# Nanobody substitutions against an Actinomycetes DNA-binding protein

The target is a DNA-binding protein from Actinomycetes.

Target sequence: MEHKLLTLADVAELLNTSSAQVYALVRSGELPAMKMGGRGQWRIDPERLRQYIDRAHEQTQDWVKQNPMTRDEAVTEVDG

Starting nanobody, numbered sequentially along the chain: QVQLQESGGGLVQAGGSLRLSCAASGSISSINAMGWYRQAPGKEREFVAAIDLLGKALYADSVKGRFTISRDNAKNTVYLQMNSLKPEDTAVYYCAVLILIFGRRTYWGQGTQVTVSS

Backbone model:
Amino acid sequence: MEHKLLTLADVAELLNTSSAQVYALVRSGELPAMKMGGRGQWRIDPERLRQYIDRAHEQTQDWVKQNPMTRDEAVTEVDG
Amino acid sequence: QVQLQESGGGLVQAGGSLRLSCAASGSISSINAMGWYRQAPGKEREFVAAIDLLGKALYADSVKGRFTISRDNAKNTVYLQMNSLKPEDTAVYYCAVLILIFGRRTYWGQGTQVTVSS
């Protein structure tokens, strides 16, 4: 475990995405995070980020192995 | 609600190249993976390529070495560079995205026709 906690900006750079996207992941609970200090700045444990990344890789592999036209395992919602 | 806008399909001679694009919009705050599937006349839809949020790509054996998938997370856009095209690559190509918020959901584009003439 590293000594340094990550900011939303740090995570956004690591994931090659925007801070707004990272904030959405934090708000949804997909990426565990903590608020620090009275200003409510978010901090992310690098170990939790690595676990999130590992899950994302596994979900992608599972997704490509399934026939997306078959609904045997997961709820698939189709709009309109 | 997620909307997918595909572009880049068309007619090309064998040996040629095309680049497909698919931009996702709407409620897109946590796209886990983006990818491409294709369906030729009289055949089942088949996997072509996928790319996860960190850029790790997976390819069907039939396109490996010829097709390259990439994504721009800031724009929620996925690309498929198709080189050395063959007549058997002729199909409707569908963009797909995997979103994990509120369960597992797959969203599909309307498809874009790719025709490779000999």

None of these binders has been made or tested, and all structures and binding effects are computed.

## I28T, N32L and L53I

Binder Ile28 and Asn32 sit in CDR1, and Leu53 in CDR2. The starting design has no reliable pose, so their contacts are unknown. Benchmarked against it, this mutant ranks about equally for predicted binding. It also fails to settle on the target, and the starting design stays.

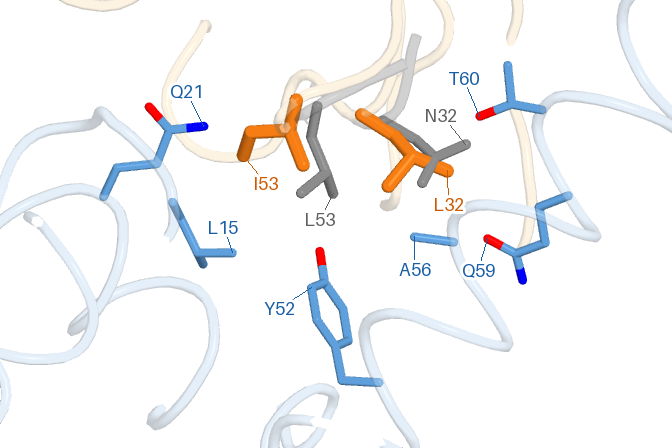
N32L and L53I near target Leu15, Tyr52, Ala56 and Gln59, with old side chains gray, new ones orange and target residues blue. Each close-up shows one of several predicted models, with close polar atoms joined by dashes; only those that persist from model to model count as bonds in the text.

## N32L and L100T

Asn32 again becomes leucine, and CDR3 Leu100 becomes threonine, neither having known contacts beforehand. The predicted effect on binding is an improvement, making this the best design so far.

A pose emerges, with Leu32 against target Ala56 and Gln59, and Thr100 hydrogen-bonded to target Glu30. Leucine plausibly suits the small nonpolar alanine, while threonine offers the carboxylate a hydroxyl. Neither substitution is tested alone, so the credit is shared.

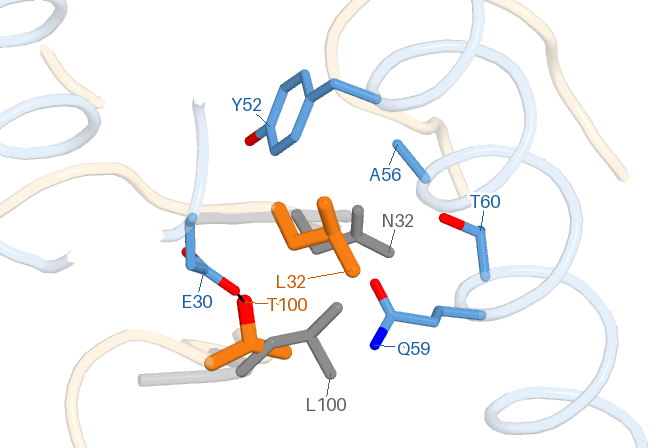
N32L and L100T with target Glu30, Ala56 and Gln59.

## L32M, L53R and R104G

Binder Leu32 rests on target Ala56 and Gln59, Leu53 on target Leu15 and Tyr52, and CDR3 Arg104 on target Asp79 and Gly80. This mutant is predicted to be affinity-reducing and is dropped. The pose becomes uncertain again. Putting a charge against a hydrophobic patch is a plausible cause, but the other substitutions could contribute.

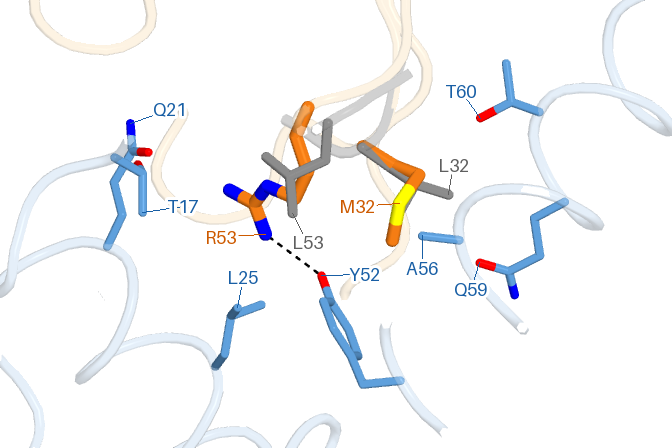
L32M and L53R with target Leu25, Tyr52, Ala56 and Gln59.

## L98V

Leu98 in CDR3 lies against target Trp63. The computed verdict on L98V is reduced binding, so leucine stays. No dependable pose remains, suggesting that the shorter valine covers the indole ring less well.

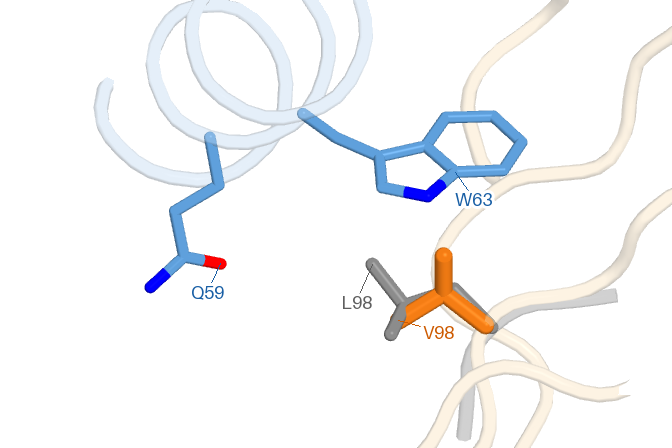
L98V with target Gln59 and Trp63.

## S30T, L54G, K56R and F102G

In CDR1, Ser30 touches target Leu25. In CDR2, Leu54 meets target Leu15, Ile53 and His57, and Lys56 also leans on His57. CDR3 Phe102 has no stable partner. Against the best design so far, this mutant ranks higher for predicted binding, and all four substitutions carry forward.

Thr30 keeps the Leu25 contact and hydrogen-bonds to the target's Gln21 backbone. Arg56 stays on His57, adding a salt bridge to target Asp54 and a hydrogen bond to the target's Ile53 backbone. Gly54 only grazes the surface, and Gly102 stays free. Elsewhere, binder Asp52 and Leu58 gain packing, while Thr100 loses its hydrogen bond. The new polar contacts may explain the gain, but no substitution is isolated.

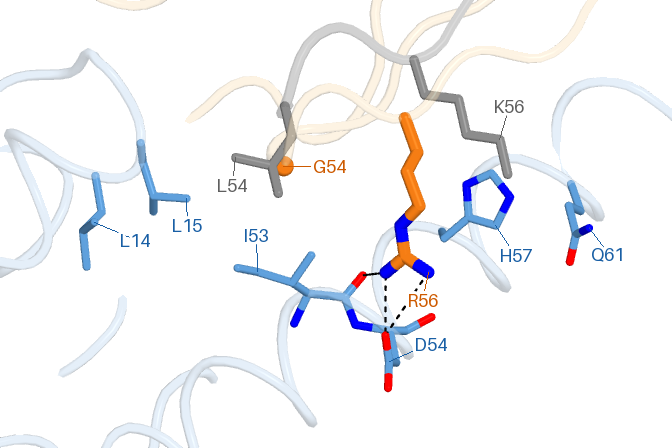
L54G and K56R with target Leu15, Ile53, Asp54 and His57.

## D52N

CDR2 Asp52 hydrogen-bonds to target His57 and lies against both His57 and Thr60. The predicted effect of D52N is a large reduction in binding, and it is rejected. The model can no longer place the binder reliably. Asparagine is almost the same size, so altered hydrogen bonding may matter, but there are no contacts to confirm that.

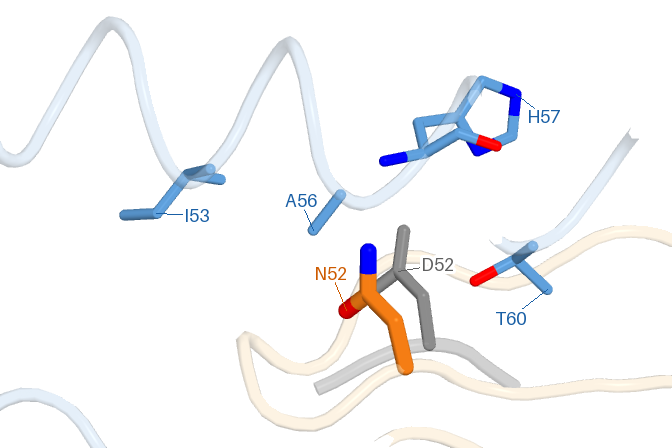
D52N with target Ala56, His57 and Thr60.

## T30K and A96F

Binder Thr30 engages target Leu25 and the Gln21 backbone, while CDR3 Ala96 sits on target Trp63. The prediction marks this pair as strongly affinity-reducing, and neither is kept.

Lys30 trades the Gln21 hydrogen bond for one to target Ser28, and Phe96 still meets Trp63. The pose shifts, however, bringing binder Tyr37 and Trp108 onto Trp63 and taking Ala33 off it. The larger side chains probably cannot fit the earlier arrangement.

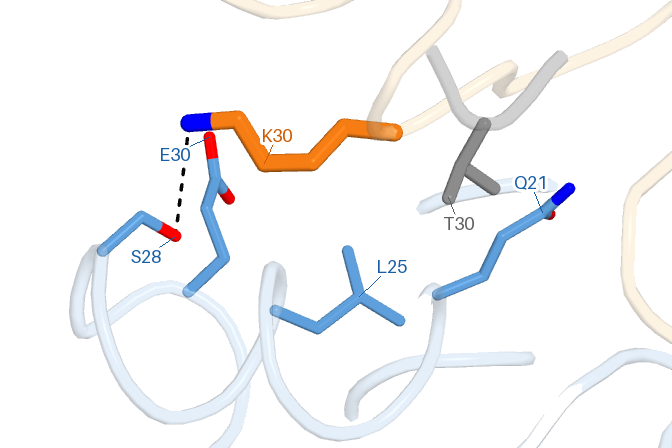
T30K with target Gln21, Leu25, Ser28 and Glu30.

## D52H

Histidine now replaces Asp52, the binder's partner for target His57 and Thr60. The computed verdict is essentially unchanged binding, so aspartate stays. His52 preserves the His57 hydrogen bond and the packing, and also reaches target Ala56. A negative charge therefore seems unnecessary here, leaving the asparagine result unexplained.

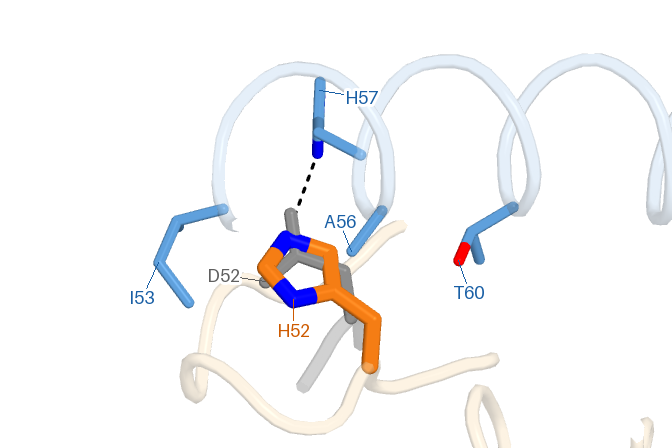
D52H with target Ala56, His57 and Thr60.

## L32N, L53I, L58N and T100I

Binder Leu32 covers target Ala56 and Gln59, and Leu53 covers target Leu15 and Tyr52. CDR2 Leu58 spans target His57, Thr60, Gln61 and Val64, while Thr100 currently has no lasting contact. This mutant ranks below the best design so far for predicted binding and is set aside.

Asn32 hydrogen-bonds to target Thr60 and the Ala56 backbone, Ile53 keeps only Tyr52, and Ile100 reaches Gln59. Asn58 merely brushes the surface that leucine covered. Lost nonpolar packing may outweigh the new hydrogen bonds, which must compete with water.

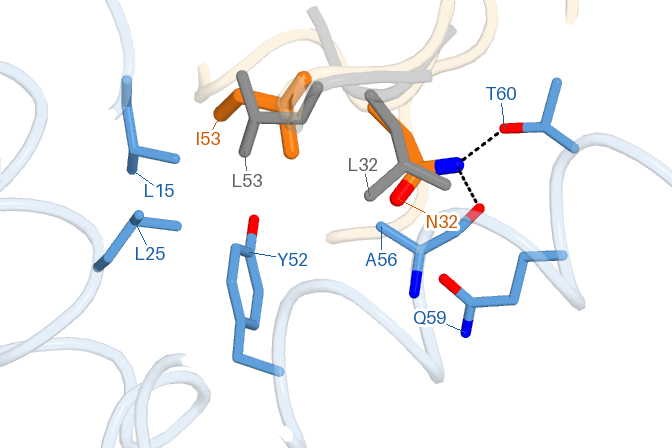
L32N and L53I with target Leu15, Tyr52, Ala56 and Thr60.

## T30S, L58D and R104L

Binder Thr30 holds target Gln21 and Leu25, Leu58 spans the helix face from target His57 to Val64, and Arg104 just grazes target Thr76. The modelled effect on binding is a reduction, so the mutant is discarded.

Ser30 loses the backbone hydrogen bond, and all three new residues make only faint contact. As with asparagine, a polar residue at binder position 58 gives up leucine's packing, a likely contributor to both losses.

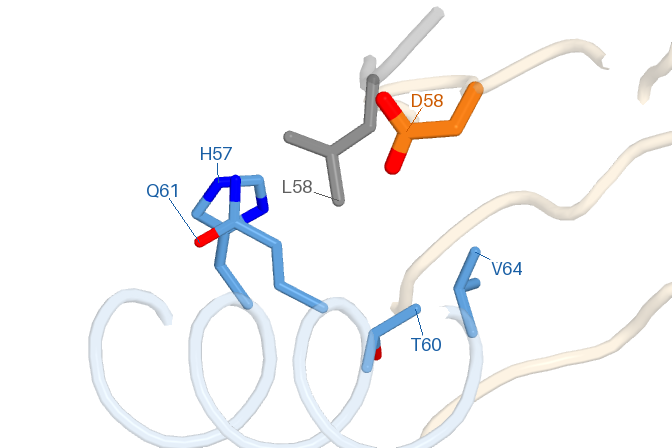
L58D with target His57, Thr60, Gln61 and Val64.

## A33L and I101H

CDR1 Ala33 nestles against target Thr60 and Trp63, and CDR3 Ile101 against target Leu25. These substitutions are predicted to be affinity-reducing and are not retained.

Leu33 adds target Gln59, but His101 finds no steady partner. The pose moves, separating binder Asp52 from His57 and Leu32 from Ala56. Crowding at position 33, lost hydrophobic contact at 101, or both could be responsible.

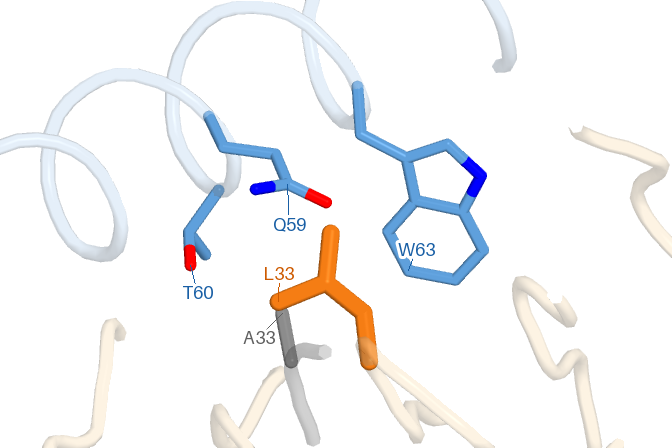
A33L with target Gln59, Thr60 and Trp63.

## L32Y and L98V

Binder Leu32 contacts target Ala56 and Gln59, and Leu98 contacts target Trp63. The computed verdict is greatly reduced binding, and both leucines stay.

Tyr32 keeps Ala56, leaves Gln59 and hydrogen-bonds to target Tyr52, while Val98 still touches Trp63. These contacts hardly explain such a large drop. L98V was already unfavorable alone, so tyrosine cannot take all the blame.

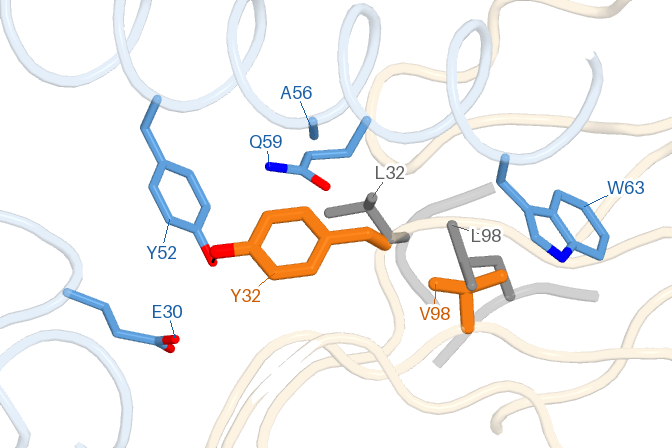
L32Y and L98V with target Tyr52, Ala56, Gln59 and Trp63.

## L53I

Binder Leu53 lies against target Leu15 and Tyr52. Benchmarked against the best design so far, L53I ranks higher for predicted binding and takes its place.

Ile53 retains only Tyr52. Binder Ile101 gains target Ser28, while Arg56 loses its salt bridge and backbone hydrogen bond. The branched side chain may seat the loop better, though the contacts offer no clear explanation. The earlier loss with L53I probably came from the accompanying substitutions.

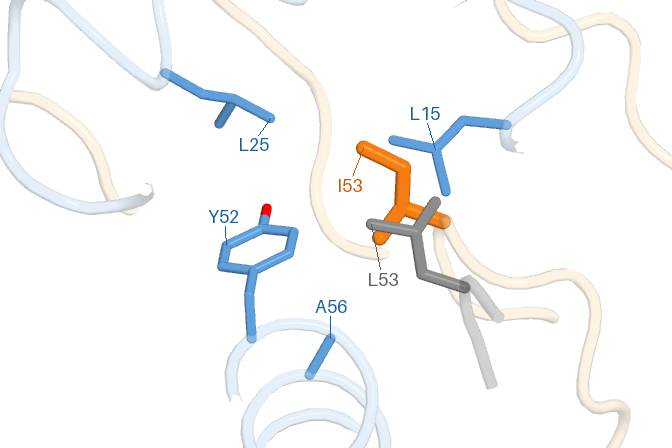
L53I with target Leu15, Leu25, Tyr52 and Ala56.

## R56M

Binder Arg56 now just leans on target His57. The predicted effect of R56M is about neutral, so arginine remains. Methionine makes the same contact, suggesting that a long side chain suffices here even without a charge.

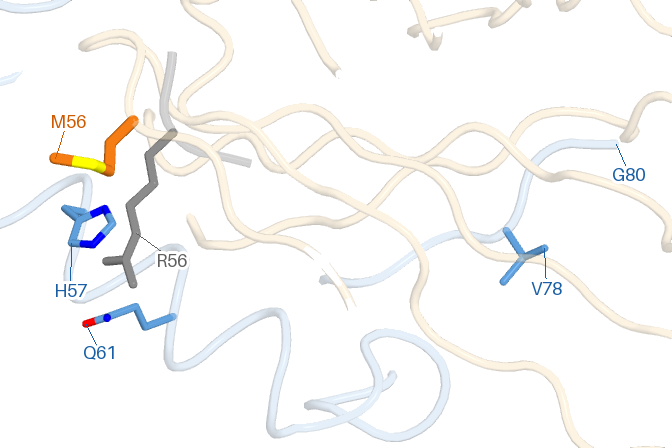
R56M with target His57 and Gln61.

## I28G, S29L and D52S

CDR1 Ile28 and Ser29 have no consistent contacts, while Asp52 hydrogen-bonds to target His57 and touches Thr60. The mutant is predicted to be affinity-enhancing and becomes the best design so far.

Gly28 stays free, Leu29 skims target Gln21, and Ser52 only lightly touches target Ala56, His57 and Thr60. Binder Arg56 regains its salt bridge to target Asp54. The His57 hydrogen bond appears dispensable, but the gain cannot be assigned to any one substitution.

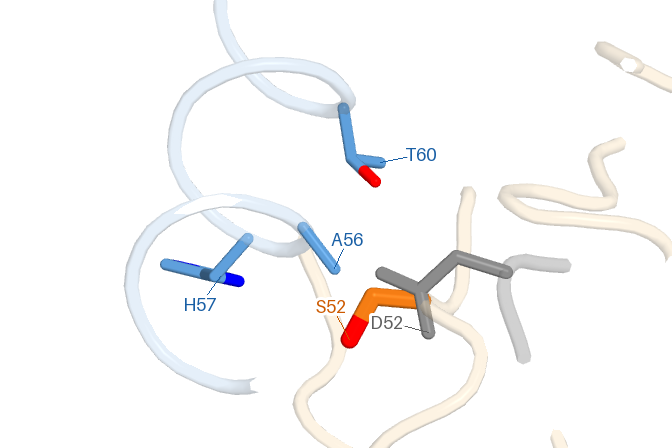
D52S with target Ala56, His57 and Thr60.

## G35V

Gly35, at the end of CDR1, makes only glancing contact with target Trp63. The computed verdict on G35V is sharply reduced binding, so glycine stays. Valine does press against the ring, but it probably takes up room the tryptophan needs or strains the nanobody locally.

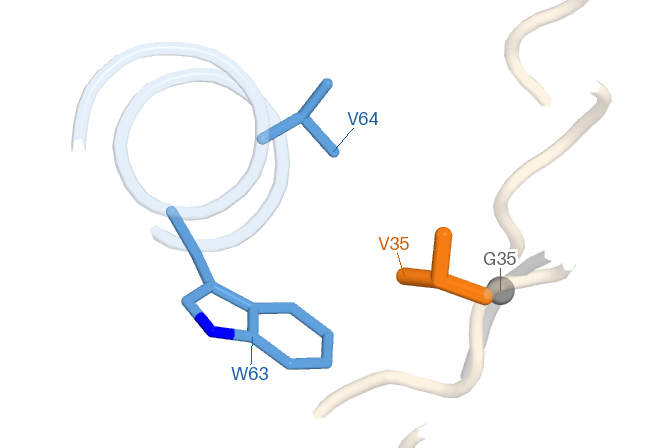
G35V with target Trp63 and Val64.

## What the predictions favor for this target

The best design overall is the mutant that added I28G, S29L and D52S. It has a confidently modelled interface and far better predicted binding than the start.

Final sequence: QVQLQESGGGLVQAGGSLRLSCAASGSGLTILAMGWYRQAPGKEREFVAAISIGGRALYADSVKGRFTISRDNAKNTVYLQMNSLKPEDTAVYYCAVLITIGGRRTYWGQGTQVTVSS

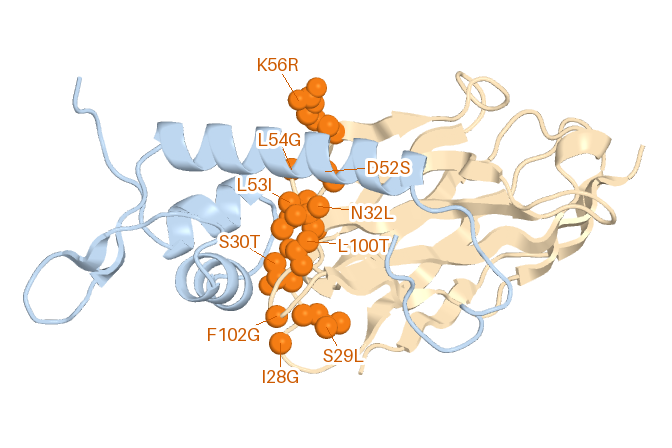
The final complex, with the target pale blue, the binder pale orange and side chains that differ from the start as orange spheres.

The predictions favor a close, largely nonpolar fit along the target helix from Tyr52 to Val64. Target Trp63 is central, surrounded by binder Ala33, Ala96, Leu98 and Thr106, the last also hydrogen-bonding to it. Keep leucine at binder position 98 and glycine at 35. Small residues also look preferable at 33 and 96, although those were only enlarged alongside other substitutions.

Along the same helix, the favored binder residues are Leu32 on target Ala56 and Gln59, Ile53 on Tyr52, and Leu58 on His57, Thr60 and Gln61. Binder position 56 accepts long arginine or methionine against His57. Position 52 accommodates aspartate, histidine or serine in the backgrounds tried.

On the neighboring patch, binder Thr30 and Ile101 supply branched side chains against target Leu25. Hydrogen bonds join Thr30 to the target's Gln21 backbone and Thr100 to target Glu30. The framework contributes too, with Phe47 on target Val64, Tyr37 and Trp108 on Asn67, and Asn73 and Ala74 on Thr17.

The predictions argue against crowding target Trp63, shortening binder Leu98, putting asparagine at position 52, and replacing the interface's aliphatic residues with polar ones. Extra contacts alone are a poor guide, since several mutants gain them and still lose predicted affinity.